Refining a nanobody against a DUF3221 domain-containing protein

The starting design is a 118-residue nanobody that sits against the strands of a DUF3221 domain-containing protein from Bacillales, using all three CDR loops and part of its framework.

Target sequence: MIENKKSKGINKRKIALVGFILLSTVIFLYKYNVKTSYFGVIEVKDLKQVNKEYIVTVEGDFGEKKSVFNQDDYLQIVEDEETREGNITEIWNRLSENKSFHVLLNSYDNRNQFKLEKVYID

Starting nanobody: EVQLLESGGGEVQPGGSLRLSCAASGFTISDSFMHWYRQAPGKQREWVSTILFGSEIYYAESVKGRFTISRDNAKNTLYLQMSSLRAEDTAVYYCARSGRRDPRDWVWGQGTLVTVKP

Co-folded model of the target and the binder:
């Protein structure tokens, strides 16, 4: 009887601890992925390839921002009213300094990341 | 002469609804990127929504599920249906066009004031 009460008390504390960890993890993941979207026109200010990273510097109403891509990063490319998913390398030569594009851009403020999600290259 | 003229602004209570209209002349709205922006007192102008020539639509996160952008090509008119309005939606709302072939070719309306009473 007494040992069963201690065992039930310990099990309840373990269940409460697991529940707390799960809730904390869900809250963290939610905050980590919070984003603010912008649709508009940007101007390409700079294009750099450093090792395997492709860095696009753009300017819009929000000021100047950098979006970093590697070989595993994809974006949506709109060409001739058709949208497809592709790598930045597929359009790298179409991006030029001082050229403007309509884009969908996401800012992930909780991880200080800016991402070109969609580029209209018509 | 390219022009955009907004209308439909006014005062509304929290939770209320308004429909904004933007009459376009001098161009065909179905051939352009059409946008709604807003500017609250003392703040920078903020993107609200965009409708594309292929009817693809985007919304700012703050208005998703509450605002609906649409257009009537026969009337050459853009609309913004606003519902579940909140105090933070108080702003001057602007209609805008950006050129399909020249993204730097922008035209702006004069704006229409929307006030959500606290």
């Amino acid at each position: 009887m007494i040992e069963n009460k201690k065992s039930k008390g310990i099990n309840k504390r373990k269940i409460a601890l697991v529940g707390f960890i799960l809730l904390s993890t869900v809250i963290f993941l939610y905050k980590y992925n919070v984003k603010t979207s912008y649709f508009g026109v940007i101007e390409v200010k700079d294009l750099k390839q450093v090792n395997k990273e492709y860095i696009v510097t753009v300017e819009g109403d929000f000021g100047e921002k950098k979006s970093v891509f590697n070989q595993d990063d994809y974006l949506q490319i709109v060409e001739d009213e058709e949208t497809r998913e592709g790598n930045i390398t597929e359009i790298w030569n179409r991006l030029s300094e001082n050229k403007s594009f309509h884009v969908l851009l996401n800012s992930y403020d909780n991880r200080n990341q800016f991402k070109l999600e969609k580029v209209y290259i018509d | 002469e390219v022009q955009l003229l907004e209308s439909g602004g006014g005062e509304v209570q929290p939770g209320g609804s308004l429909r904004l209209s933007c009459a376009a002349s001098g161009f065909t709205i179905s051939d352009s990127f059409m946008h709604w922006y807003r500017q609250a007192p003392g703040k920078q102008r903020e993107w609200v929504s965009t409708i594309l020539f292929g009817s693809e639509i985007y919304y700012a996160e703050s208005v998703k599920g509450r605002f609906t952008i649409s257009r009537d090509n026969a009337k050459n008119t853009l609309y913004l249906q606003m519902s579940s309005l909140r105090a933070e939606d108080t702003a001057v709302y602007y209609c805008a066009r950006s050129g399909r072939r020249d993204p730097r070719d922008w035209v702006w309306g004069q704006g229409t004031l929307v006030t959500v009473k606290p």

Numbering runs sequentially along each chain, and residues are the binder's unless marked as the target's. F33, H35, W47, T50, L52 and Y58 surround target F39. CDR3 covers target V41 and S100 through H102, while R100 and E56 form salt bridges with target E81 and K118, respectively. Nothing was measured in a lab: every structure and outcome is a computed prediction.

Step 1 makes Y58R/G99S. In CDR2, Y58 rests on target F39 and L104 and hydrogen-bonds to target K118 and Y120; in CDR3, G99 grazes target H102. The predicted consequence is weakened binding, so the starting design remains the running best. S99 adds no contact, while R58 loses the ring's packing and probably repels the similarly positive target K118.

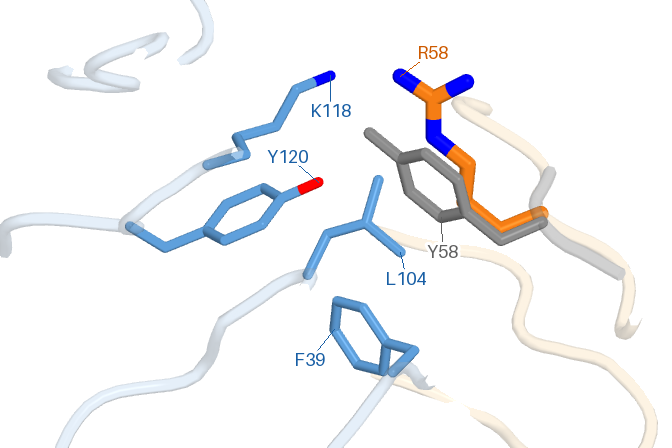
Y58R beside target F39, L104, K118 and Y120, with the old side chain gray, the new one orange and target residues blue. Here and below, any dashes link polar atoms that lie close in one sampled model; a bond that most other predictions lack is treated as absent in the text.

Step 2 makes S98N/R104T in CDR3, where S98 hydrogen-bonds to target H102 and R104 leans on target S100. This binder should bind less avidly than the running best and is dropped. N98 keeps the bond, but the shorter T104 hardly reaches its partner. Either substitution could be responsible.

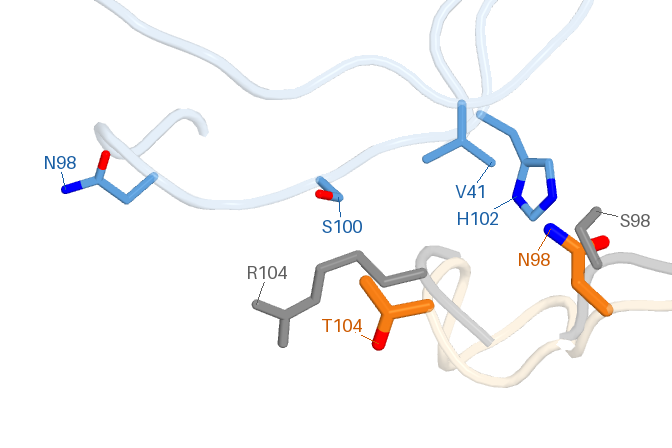
S98N/R104T near target V41, N98, S100 and H102.

Step 3 makes F33Q/L52M. F33 in CDR1 contacts target F39, H102 and Y120, and L52 in CDR2 contacts target F39 and Y120. The predicted outcome is a large loss of affinity, and the pair is discarded. No reliable pose emerges, perhaps because polar glutamine and flexible methionine fit this aromatic patch poorly.

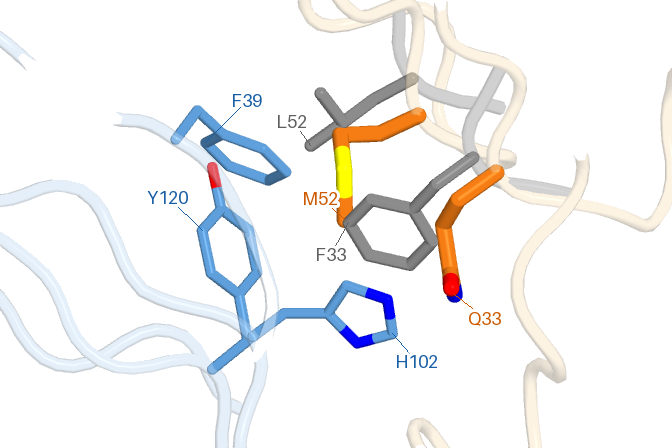
F33Q/L52M with target F39, H102 and Y120.

Step 4 makes G99N, at the glycine that grazes target H102. Binding is predicted to be stronger than that of the running best, and G99N is carried forward. N99 still only brushes the histidine, and Y58 loses its hydrogen bond to target Y120, so the contacts do not explain the gain.

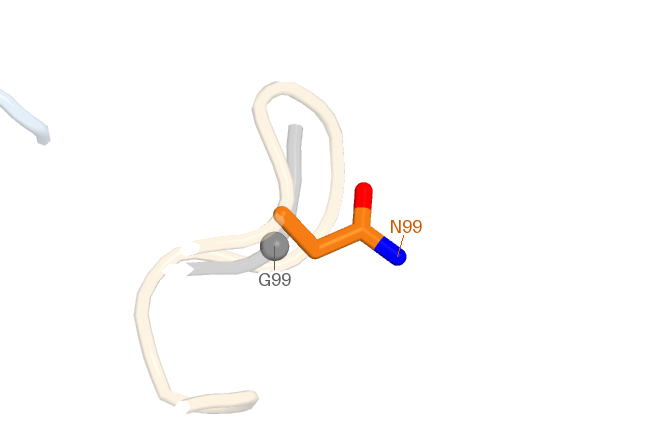
G99N, with no target residue near enough to draw.

Step 5 makes Y58H. The tyrosine now lies against target F39 and L104 and hydrogen-bonds to target K118. The change is computed to be roughly affinity-neutral, so Y58 stays. H58 preserves the packing and bonds to target Y120 instead, suggesting that another modest polar ring can serve.

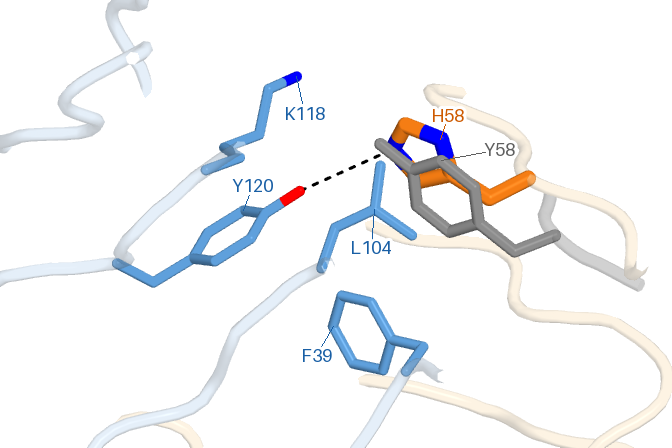
Y58H among target F39, L104, K118 and Y120.

Step 6 makes Y58W, starting from those same tyrosine contacts. Weakened binding is the modelled consequence, and Y58 stays. W58 packs against target F39, L104 and K118 and hydrogen-bonds to target Y120. These contacts leave the loss unexplained, though the larger ring may fit less comfortably.

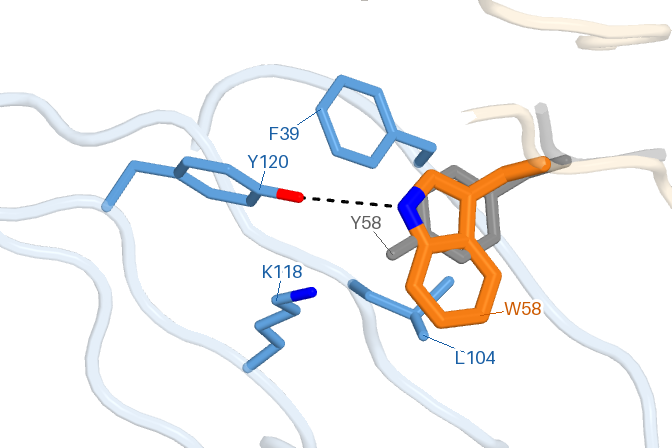
Y58W among target F39, L104, K118 and Y120.

Step 7 makes F33Y/F53T. F33 meets target F39, H102 and Y120, while F53 in CDR2 lies on target E81. The variant is expected to bind more avidly than the running best and replaces it. Y33 retains the packing, T53 hydrogen-bonds to target E81, and Y58 regains its bond to target Y120. A hydroxyl plausibly suits the glutamate better than a greasy ring, although neither substitution is tested alone.

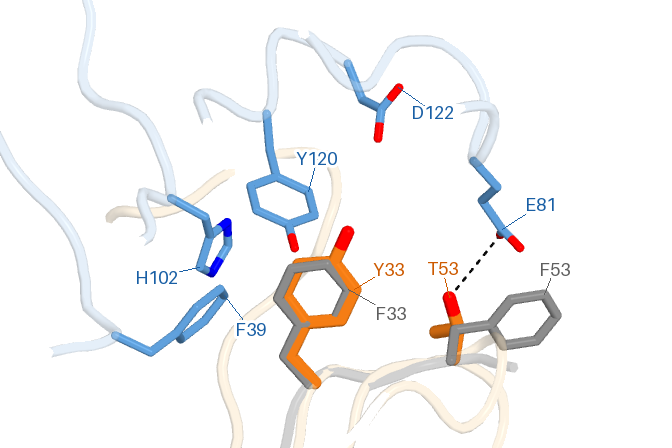
F33Y/F53T with target F39, E81, H102, Y120 and D122.

Step 8 makes T53P/R100P. Both old residues engage target E81, T53 through its hydrogen bond and R100 through packing and a salt bridge. A loss of affinity is predicted, and the pair is dropped. P53 has no lasting contact, and P100 only skims target H102 and D122. Proline offers neither a donor nor a charge, which likely leaves the glutamate poorly matched.

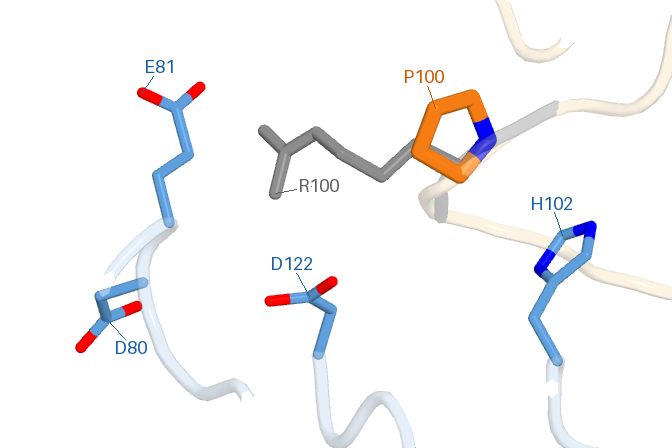
R100P near target D80, E81, H102 and D122.

Step 9 makes T50I/P103Y. T50 in CDR2 touches target F39, and P103 in CDR3 nestles against target V41, S100, F101 and H102. Modelled binding is far weaker than that of the running best, which stands. There is no dependable pose, but tyrosine may be too bulky for the proline's place.

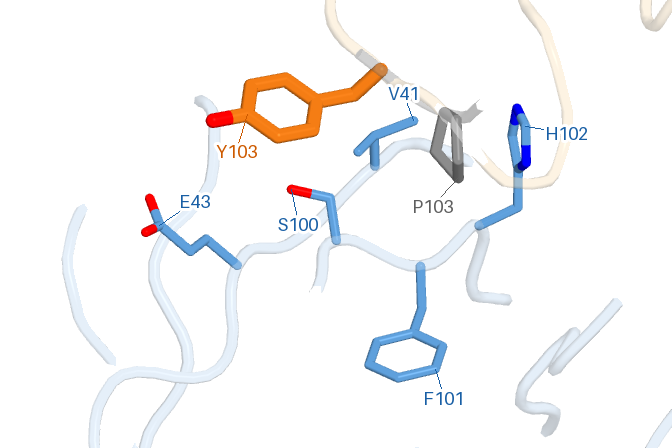
P103Y laid onto the earlier design's pose, with target V41, E43, S100, F101 and H102.

Step 10 makes T50M/P103F, replacing the same two packing residues. The change is computed to reduce affinity sharply and is discarded. The pose is again uncertain. Crowding at either position, or losing proline's backbone rigidity, could account for both results.

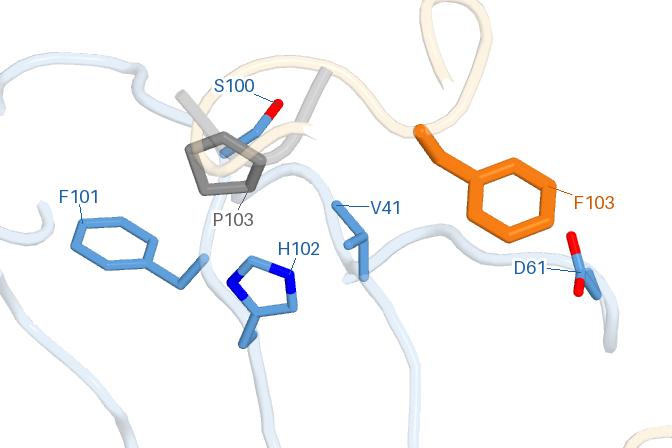
P103F laid onto the earlier design's pose, with target V41, D61, S100, F101 and H102.

Step 11 makes L52M/S98N. L52 lies against target F39 and Y120, and S98 now both packs against and hydrogen-bonds to target H102. The predicted consequence is greatly weakened binding, so neither is kept. The binder cannot be placed reliably, and since both substitutions appeared in earlier losing pairs, either may be at fault.

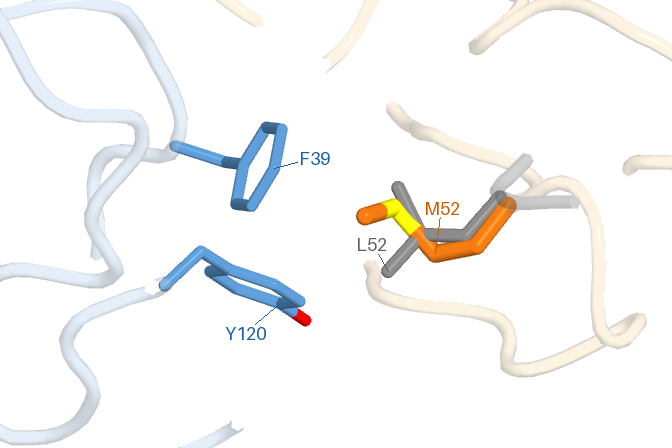
L52M beside target F39 and Y120.

Step 12 makes G54E/S98K. G54 in CDR2 just reaches target E81, while S98 holds target H102. This binder is expected to bind far less avidly than the running best and is dropped. No trustworthy pose results, but E54 might repel target E81, and lysine may be too long for position 98.

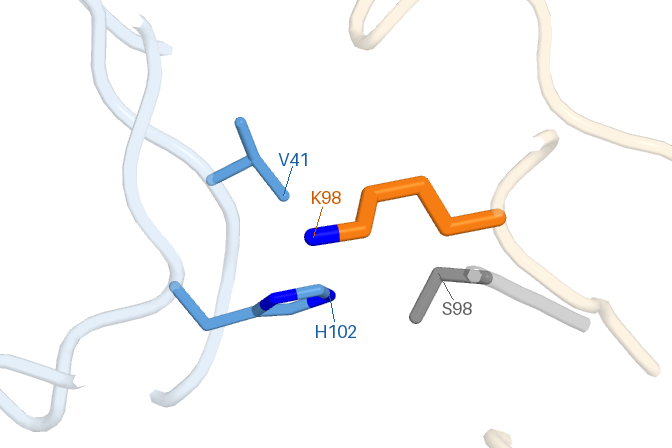
S98K laid onto the earlier design's pose, with target V41 and H102.

Step 13 makes T50M/S98N, at residues contacting target F39 and H102, respectively. The prediction is a large loss of affinity, and the running best stands. The new contacts are unresolved; both substitutions enlarge small hydroxyl-bearing residues where room may be limited.

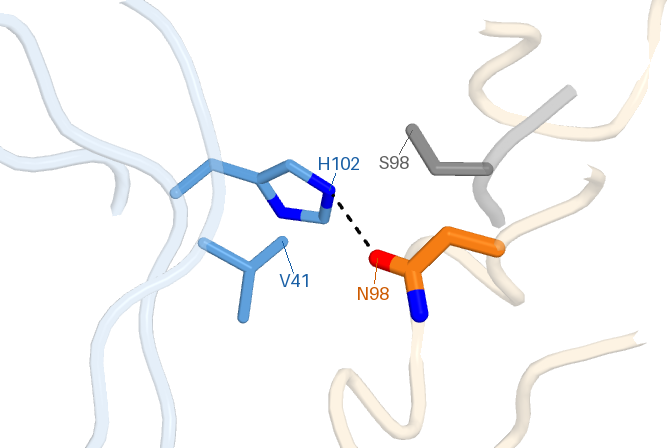
S98N beside target V41 and H102.

Step 14 makes Y33Q/R104Q. Y33 lies against target F39, H102 and Y120, and R104 against target S100. Computed binding is far weaker than that of the running best, so the pair is discarded. No convincing pose appears. As in step 3, losing the ring at position 33 is a plausible but unisolated cause.

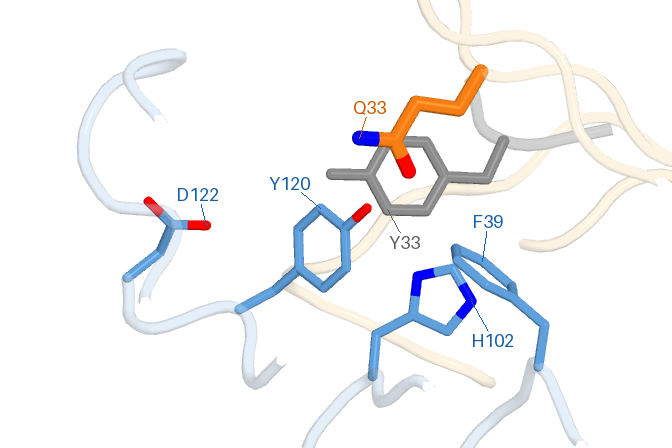
Y33Q with target F39, H102, Y120 and D122.

Step 15 makes G54R/S98T, at the glycine brushing target E81 and the serine bonded to target H102. The change is predicted to enhance affinity, giving a new running best. R54 packs against target E81 and forms a salt bridge with it, while T98 preserves serine's contacts. The added charge pairing is a likely contributor, though threonine's methyl group may also help.

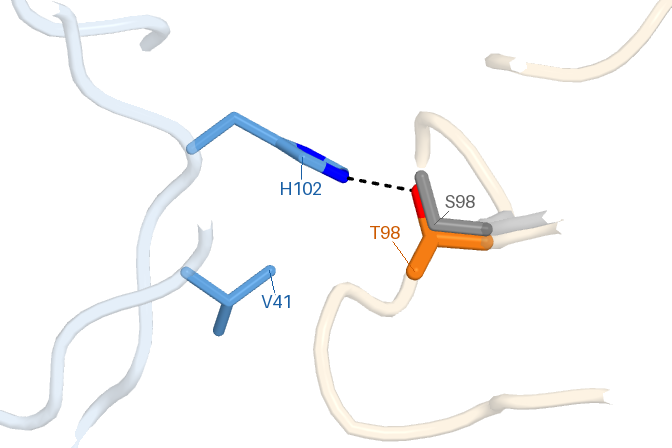
S98T beside target V41 and H102.

Step 16 makes H35M/W106F. H35 in CDR1 touches target F39, and W106 in CDR3 touches target V41. The expected consequence is weakened binding, so both originals stay. The replacements keep the same partners, leaving the decline unexplained.

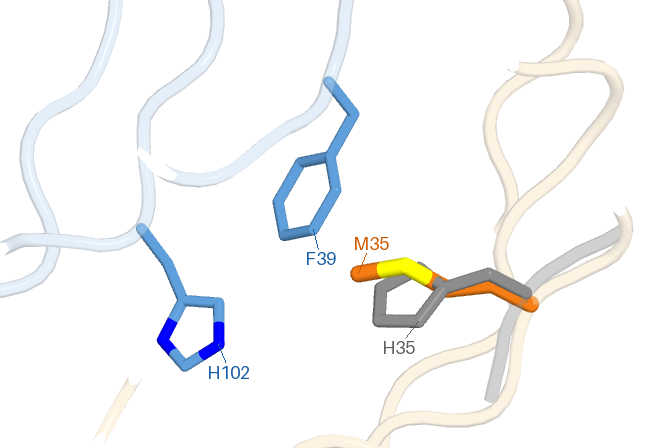
H35M beside target F39 and H102.

Step 17 makes Y58R/R104Y. Y58 rests on target F39 and L104 and bonds to target K118 and Y120; R104 meets target S100. The variant is modelled to bind far less avidly than the running best and is dropped. Y104 adds a hydrogen bond to target S100, R100 gains packing against target D122, and R58 still bonds to target Y120. The missing ring and positive charge near target K118 probably outweigh these contacts.

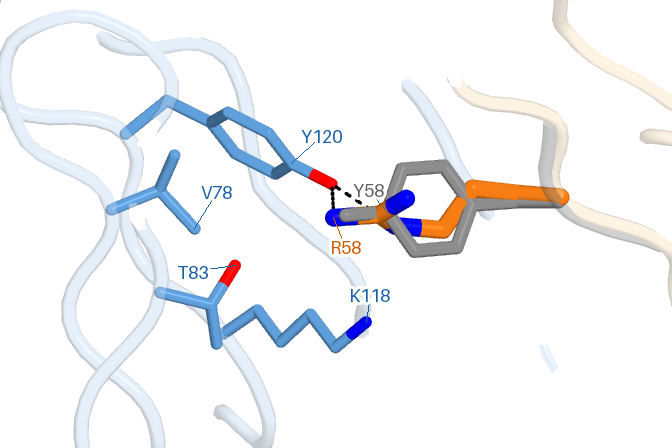
Y58R, with the old binder laid onto the new pose, near target V78, T83, K118 and Y120.

Step 18 makes Y58T, starting from the same tyrosine contacts. The predicted outcome is a large loss of affinity, and Y58 stays. T58 scarcely reaches target F39, apparently being too short to supply the packing or hydrogen bonds.

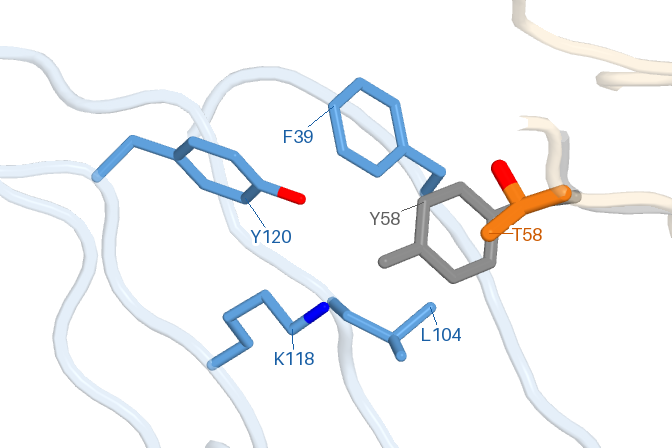
Y58T among target F39, L104, K118 and Y120.

The overall best design carries F33Y/F53T/G54R/S98T/G99N. Its interface is confidently modelled, and its predicted binding is far stronger than at the start.

Final nanobody: EVQLLESGGGEVQPGGSLRLSCAASGFTISDSYMHWYRQAPGKQREWVSTILTRSEIYYAESVKGRFTISRDNAKNTLYLQMSSLRAEDTAVYYCARTNRRDPRDWVWGQGTLVTVKP

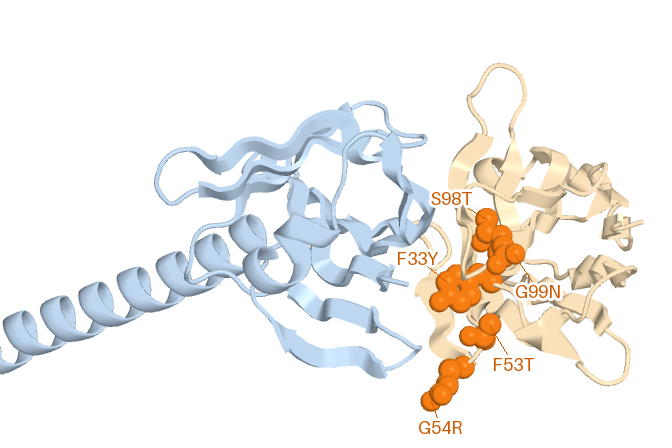
The final complex, with the target pale blue, the binder pale orange and substituted side chains as orange spheres.

The predictions favor close packing around target F39 from Y33, H35, W47, T50, L52 and Y58, with E56 pairing with target K118. Position 58 gives the clearest lesson: tyrosine or histidine suits it, tryptophan less so, and threonine poorly. Asparagine is preferred to glycine at 99, for no evident reason.

Paired substitutions suggest the rest. The predictions favor a ring at 33, hydrogen-bond donors and positive charges at 53, 54 and 100 facing target E81 and D122, and a small hydroxyl-bearing residue at 98 against target H102. They also favor retaining P103, R104 and W106 over target V41 and S100. They disfavor extra bulk at 50 and 103, prolines at 53 and 100, and like charges beside target E81 or K118.